Interviewer: The target is a DUF655 domain-containing protein: MSDTESGDDGEPAVVLDFLPHGKSEDDRPQYQKQPLAYAMGTEDFRLYEIVVGEETDVTFGDRIDVHSTDFDRVSVVEYDDLPSGAQSELDYAVEDLVEAEAGRFVDFYNEAQPITLRLHQLNLLPGIGKKLRNSILDERKRKPFESFEELEERVSGLHNPKEVLVERILEELSEDDLKYSRFVRREDQS

The starting binder is a nanobody, numbered sequentially along its chain: QVQLVETGGGLVQPGGSLRLSCTASGFTFFHRTMNWVRQAPGKGLEWLSGITGLRGNRYYADSVKGRFTISRDNAKNTLYLQMNSLQPDDTAVYFCARDRRSVSEDIEYYWGQGTQVTVSS

The predicted pose of the binder on its target:
Amino acid sequence: MSDTESGDDGEPAVVLDFLPHGKSEDDRPQYQKQPLAYAMGTEDFRLYEIVVGEETDVTFGDRIDVHSTDFDRVSVVEYDDLPSGAQSELDYAVEDLVEAEAGRFVDFYNEAQPITLRLHQLNLLPGIGKKLRNSILDERKRKPFESFEELEERVSGLHNPKEVLVERILEELSEDDLKYSRFVRREDQS
Amino acid sequence: QVQLVETGGGLVQPGGSLRLSCTASGFTFFHRTMNWVRQAPGKGLEWLSGITGLRGNRYYADSVKGRFTISRDNAKNTLYLQMNSLQPDDTAVYFCARDRRSVSEDIEYYWGQGTQVTVSS
């Protein structure tokens, strides 16, 4: 599998947390601890630990390119590797991203596909069973959804379709035993 | 490894109040929508109320709206149900519930063992 693919110069991420003095649980002397940033990839929700140069400023919510030459090292990490501050901010970062790119995420409802004979990508969302899935499929056949508001209005019984999707993304980020991962691309992904 | 433990049930007179608690472990509580459901003797499960993790949006079945209040304390991984104006037909086992990951088209929940509420004079 080739690792020379896309993502080299345009791999955008959102900063979740910045630790100018490194992790507090790191017992090394302060001069050996470099500034750390934690970030979430906006395209695949990969989580990053970034060793930031001492003159580089980053704050929560900054959009960055993980391949920036201002960064000394970038590592893919898992949810449990995040400091508690970054874990706490992840909820808001995911919601903000889904709001900012609503069309992209509404298109999940428009384009979701079967997984097996009896399981559909829509069923991965919390609270969406056979009846609600079929309602979504029937409505999207008439006309694709253009917003979360339209989706909620047209599909009886579907409440808060944006929040349901955000909840699934957060589950995929924080749980490592899911059989299917639709949104989050882990470090072993190519 | 998901665990939900309900407490706070008991015997109460009609018109009385109870507060139920549910302590959660084994998952990231503040990410998840949490629910209260009940099962009266000889009846199926009845969904009562839900509260979302991120914004704390609250939803109620018509049968309990105005009498029951759902709330959560994410710092303590605890879900609450304040029940006021209890009547005998509120007698049931009350369960805290979280959506279970689907591997089929059927909706499933994790449940606790439940806590008994009995409204009787």

Designer: Every structure and every effect on binding here comes from computation, not experiment.

Interviewer: Does the binder gain or lose affinity with E105→D?

Designer: It loses predicted affinity. Binder E105, in CDR3, makes backbone hydrogen bonds with target R118 and K130 and a salt bridge with R133. The mutant cannot be placed reliably. Aspartate keeps the charge but is a carbon shorter, so reach probably matters.

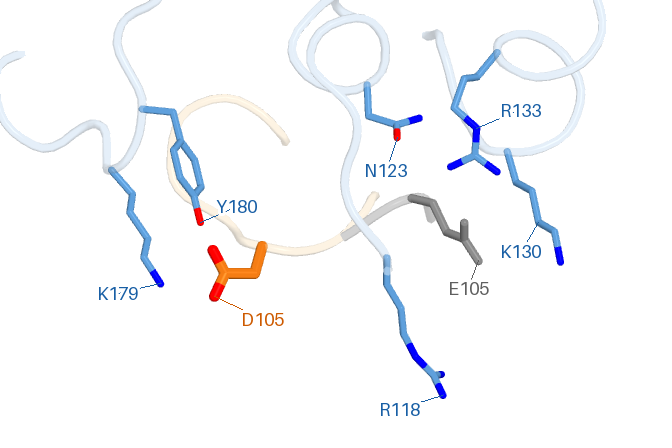
E105→D overlaid on the earlier pose, with the old side chain gray, the new one orange, and target residues including R118, K130 and R133 blue. In every panel, a dashed line is a polar contact in that particular model; the discussion ignores those that don't recur across predictions.

Interviewer: Will H31→K let the binder engage the target more strongly?

Designer: No, less strongly in the prediction. Binder H31, in CDR1, rests against target Y79 and L170 and hydrogen-bonds to D91. Lysine could in principle pair with that aspartate, but the mutant's binding mode is uncertain. A compact ring may suit this partly hydrophobic spot better than a flexible, charged chain.

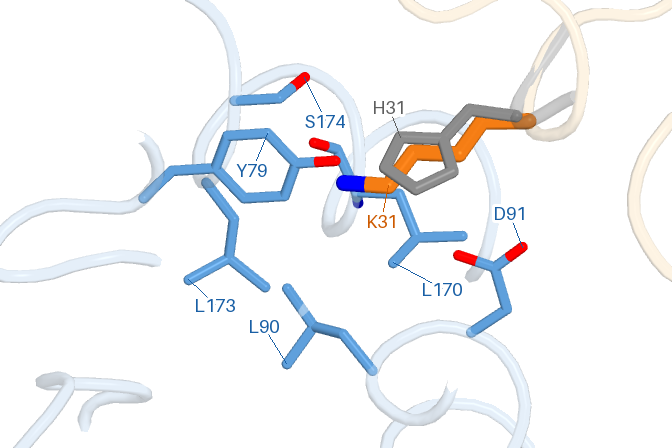
H31→K overlaid on the earlier pose, near target Y79, D91 and L170.

Interviewer: What happens to binding with I107→R?

Designer: Predicted binding gets far weaker. Binder I107 lies against the target loop formed by G127, I128 and G129, and no dependable complex emerges with arginine. Glycines leave the backbone exposed for close packing, which a long, charged side chain plausibly disrupts.

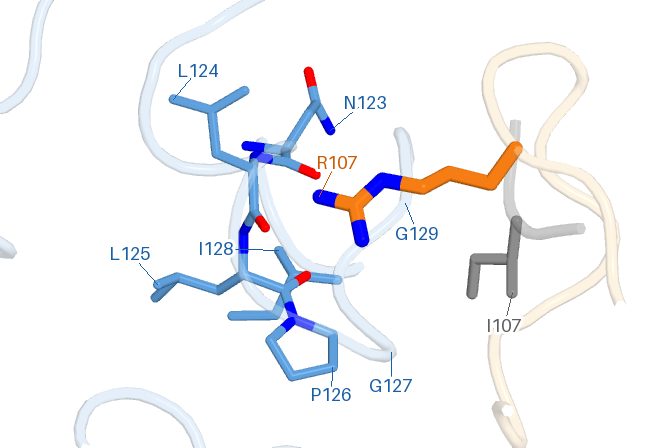
I107→R overlaid on the earlier pose, beside target G127, I128 and G129.

Interviewer: Does the S102→E mutant bind less or more avidly than the starting design?

Designer: More avidly, as modelled, and it becomes the current lead. Serine only grazes target L119 and L124. Glutamate fits against target L124 and Y180, forms a salt bridge with R168 and hydrogen-bonds to the K179 backbone, so both its length and its charge seem useful. Elsewhere, binder T28 gains hydrogen bonds to target E175, while binder D99 loses its packing against target P126.

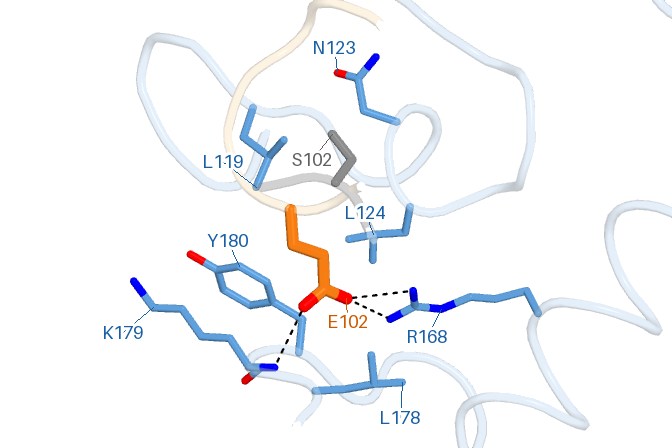
S102→E among target L124, R168, K179 and Y180.

Interviewer: Is F27→N better, worse or a tie against that lead?

Designer: Worse, by prediction. Binder F27 hardly reaches target E175, and asparagine holds no lasting contact. Binder R32 and Y59 gain polar contacts, but T28 loses its hydrogen bonds to target E175 and H31 its packing against target Y79. The phenylalanine may help shape CDR1 for its neighbours.

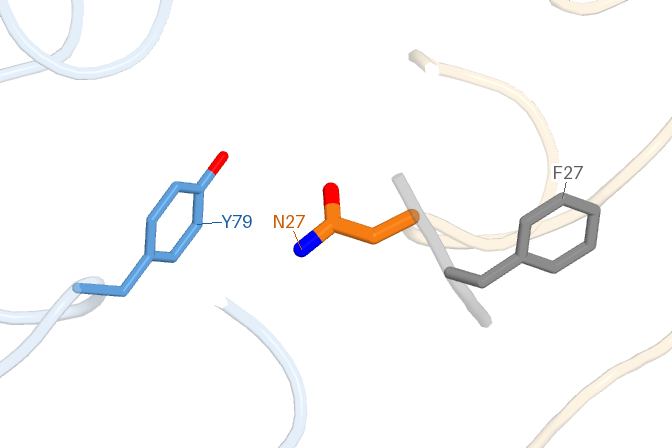
F27→N near target Y79, with the old binder overlaid on the new pose.

Interviewer: Could T28→E boost binding?

Designer: No, it is expected to reduce it. Binder T28 hydrogen-bonds to target E175 through both backbone and side chain. Glutamate trades that for contact with target S174 and Y79, including a hydrogen bond to the tyrosine, which binder H31 no longer leans on. A small hydroxyl probably suits the acidic E175 better than another acid does.

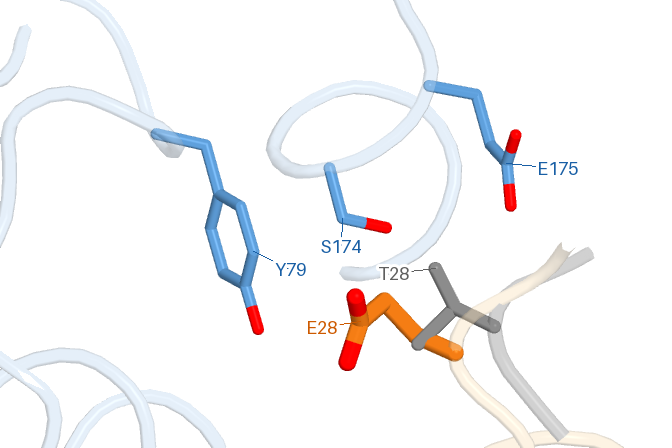
T28→E beside target Y79, S174 and E175.

Interviewer: Does E105→L gain or lose affinity relative to the current lead?

Designer: It loses a great deal of computed affinity. In the lead, binder E105 forms salt bridges with target K130 and R133 alongside its backbone pairing. Leucine cannot offer those, and the mutant has no trustworthy placement. Together with the aspartate result, this suggests the site needs negative charge at glutamate's reach.

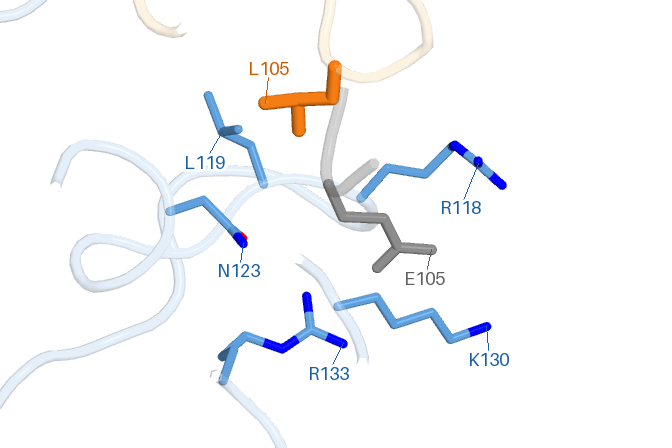
E105→L overlaid on the earlier pose, near target R118, K130 and R133.

Interviewer: Will R101→I make the binder hold on more strongly?

Designer: No, far less strongly in the model. Binder R101 runs along target L124, L125 and P126, hydrogen-bonds to the L124 backbone and forms a salt bridge with E171, despite the like charge of target R168 nearby. With isoleucine the complex becomes uncertain. A short, branched hydrocarbon presumably cannot span that loop, and it has no polar tip.

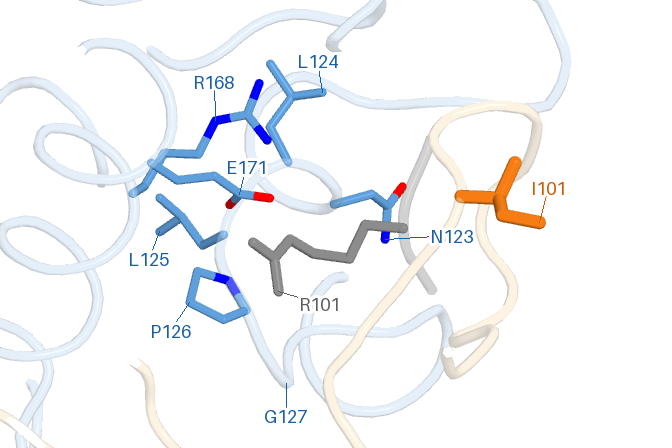
R101→I with target L124, P126, R168 and E171.

Interviewer: And what happens with R101→W?

Designer: Modelled binding gets weaker. Tryptophan covers target L125, P126, R168 and E171, but the salt bridge and the hydrogen bond to target L124 are gone. Its broad surface may explain why it costs less than isoleucine, yet packing alone does not seem to replace arginine's polar contacts.

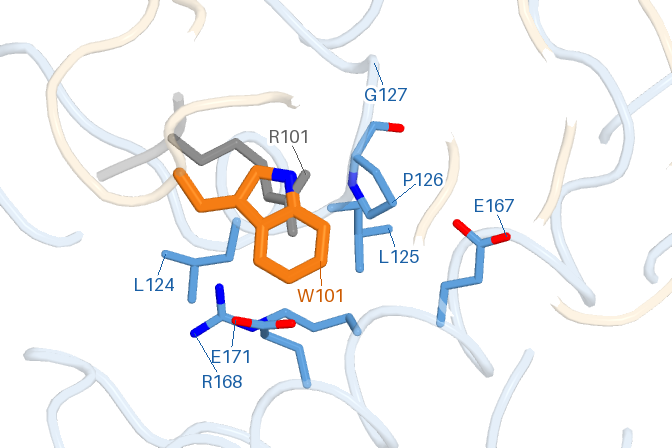
R101→W with target L125, P126, R168 and E171.

Interviewer: Does F30→R bind less or more avidly than the current lead?

Designer: More avidly, according to the prediction, so the lead is now F30→R/S102→E. Phenylalanine merely brushes target Y79 and D91. Arginine hydrogen-bonds to the first and forms a salt bridge with the second, apparently using polar groups that the ring leaves unanswered. Binder T28 also gains a hydrogen bond to target S174, and binder L54 settles against target Y92.

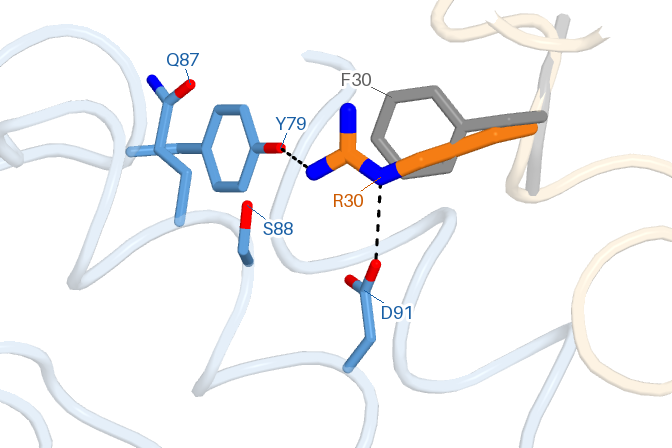
F30→R beside target Y79, Q87, S88 and D91.

Interviewer: How would you tag T33→K: better, worse or tie?

Designer: A predicted tie, so the lead keeps threonine. Binder T33 hydrogen-bonds to target E167 through backbone and side chain, whereas lysine scarcely meets it, despite the opposite charge. Binder T52 and the G53 backbone pick up contacts with that same glutamate, which may offset the loss.

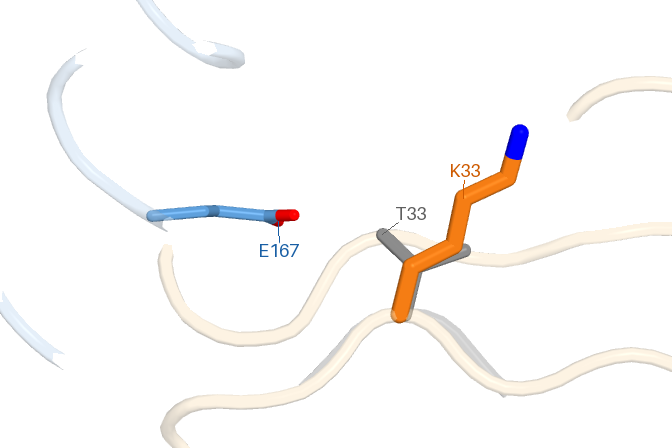
T33→K next to target E167.

Interviewer: Could R32→N strengthen binding?

Designer: No, it is predicted to weaken it sharply. Binder R32 forms salt bridges with target E167 and E171, a helical turn apart. The mutant's position on the target is unresolved, but asparagine is short and neutral, so it probably cannot serve this acidic face.

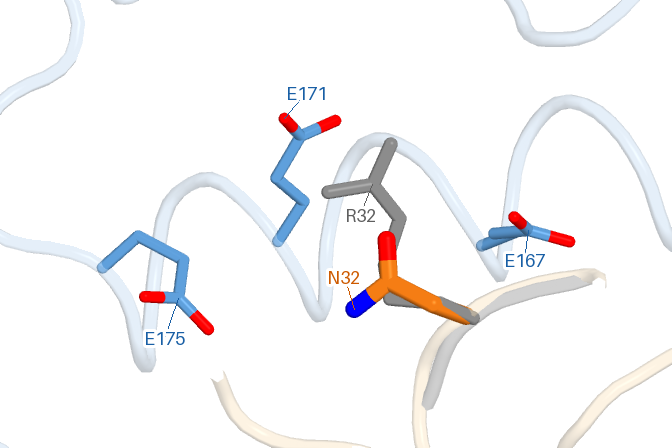
R32→N overlaid on the earlier pose, near target E167, E171 and E175.

Interviewer: Is affinity gained or lost with E102→M?

Designer: Lost, in the calculation. Binder E102 nestles among target L124, L178 and Y180, pairs with R168 and hydrogen-bonds to the backbone of K179 and Y180. Methionine lies against target N123 instead, and binder T28 loses its hydrogen bonds to target S174 and E175. Length without the carboxylate appears insufficient.

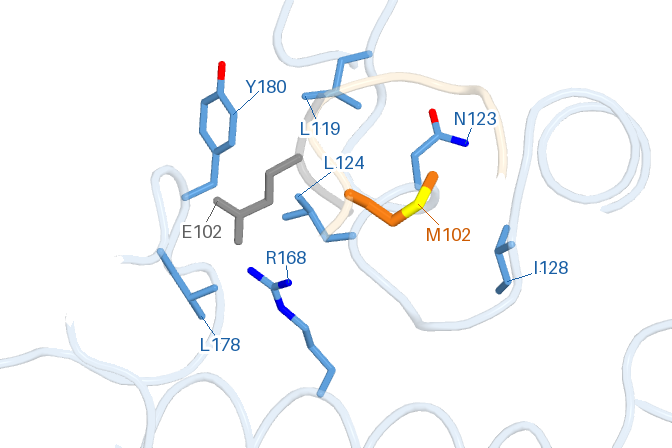
E102→M among target N123, L124, R168 and Y180.

Interviewer: Will R30→I engage the target more strongly?

Designer: No, less strongly, as computed. Binder R30's hydrogen bond to target Y79 and salt bridge with D91 give way to a glancing contact with Y79. Binder L54 also comes away from target Y92. Isoleucine and phenylalanine both trail arginine, which suggests this position rewards polar pairing over hydrophobic bulk.

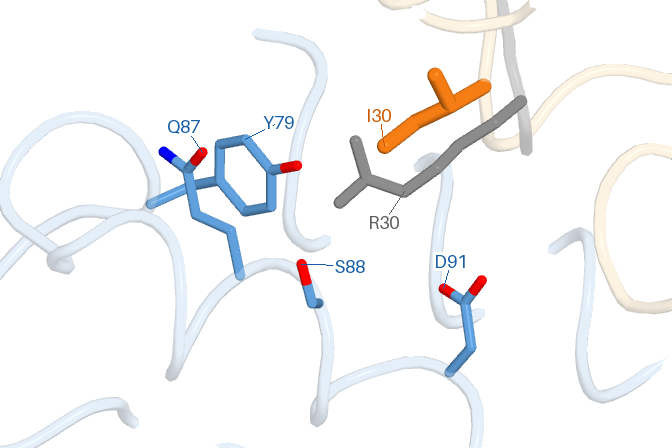
R30→I beside target Y79, Q87, S88 and D91.

Interviewer: What happens if we go with D99→E?

Designer: Predicted binding improves greatly, making F30→R/D99→E/S102→E the current lead. In the previous lead, binder D99 only skims target P126 and G127. Glutamate presses against the proline and hydrogen-bonds to the G127 backbone, although binder T28 gives up some hydrogen bonding. Aspartate makes these same loop contacts in the starting design, so the extra carbon may let the binder keep them while its E102 is also engaged.

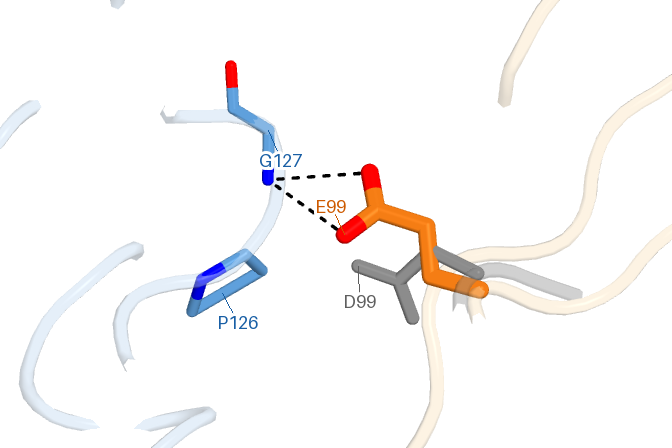
D99→E next to target P126 and G127.

Interviewer: Does R32→K bind less or more avidly than that lead?

Designer: About equally, by prediction, and arginine stays. In this lead, binder R32 forms its salt bridge with target E171. Lysine still lies against E171 but pairs with target E175. Given the asparagine result, a long, positive side chain seems to matter more than which glutamate it meets.

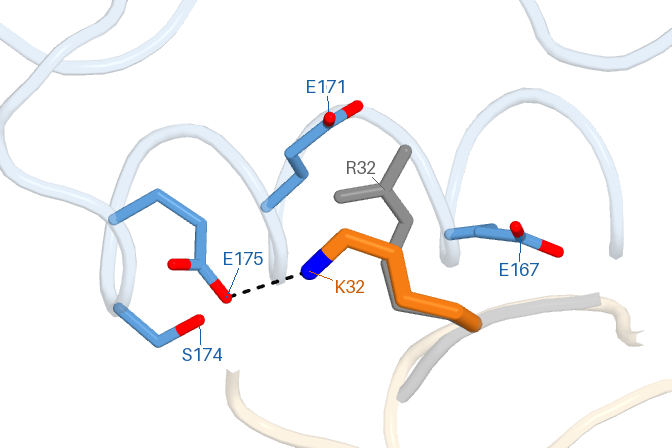
R32→K with target E167, E171, S174 and E175.

Interviewer: Better, worse or tie for S104→D?

Designer: A tie in the model, so it is not carried forward. Binder S104 makes only faint contact with target R118 and L119, while aspartate sits against R118 and forms a salt bridge with it. The contacts do not explain why that brings no benefit, though the cost of stripping water from charged groups can cancel their attraction.

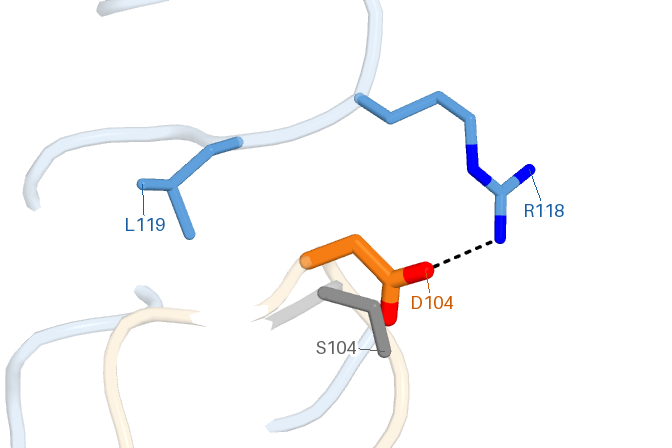
S104→D beside target R118 and L119.

Interviewer: Could E102→I boost binding?

Designer: No, the prediction is that it reduces it. Binder E102's packing, salt bridge with target R168 and hydrogen bonds to the target backbone shrink to a light touch on target L119. Neighbouring binder R101 also loses its packing against target L124 and L125. Like serine and methionine, isoleucine lacks the carboxylate that seems to secure this part of CDR3.

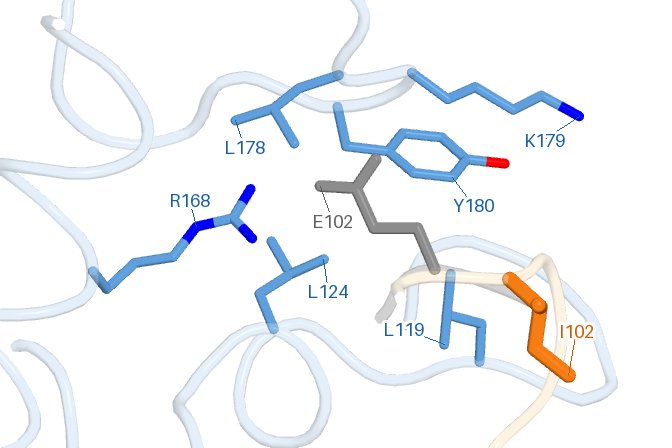
E102→I among target L119, L124, R168 and Y180.

Interviewer: Which design ranks best overall?

Designer: F30→R/D99→E/S102→E, which has a confidently modelled interface and is predicted to bind far better than the start. Its sequence is: QVQLVETGGGLVQPGGSLRLSCTASGFTFRHRTMNWVRQAPGKGLEWLSGITGLRGNRYYADSVKGRFTISRDNAKNTLYLQMNSLQPDDTAVYFCARERREVSEDIEYYWGQGTQVTVSS

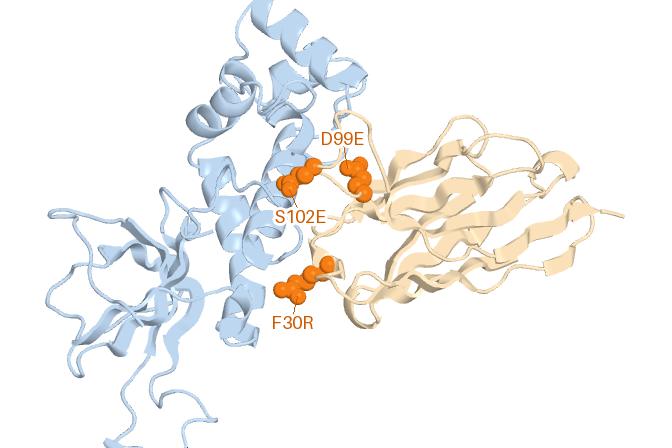
The whole final complex, with the target pale blue, the binder pale orange, and the side chains changed by F30→R/D99→E/S102→E as orange spheres.

Interviewer: What does this target want from a binder?

Designer: The predictions favor a CDR1 that brings positive charge and hydrogen bonds to the target's acidic helices. That means arginine at binder position 30 for target Y79 and D91, histidine at 31, and arginine or lysine at 32 for the glutamates around target E171. Binder F27 and T28 are best kept. CDR2 contacts target E95 and E163, but no mutant probes it.

In CDR3, they favor glutamate at binder position 99 to reach the target's G127 backbone, at 102 for target R168 and the K179 and Y180 backbone, and at 105 for target K130 and R133. Binder R101 supplies both loop packing and a salt bridge to target E171, and binder I107 suits the glycine-rich loop.

They argue against shortening the binder's glutamates at 99 and 105, putting hydrophobic side chains at 30, 101, 102 or 105, using a short neutral residue at 32, or placing arginine at 107. Binder positions 33 and 104 accept the charged replacements tried without predicted gain, so an opposite charge nearby is not enough to make a mutation worthwhile.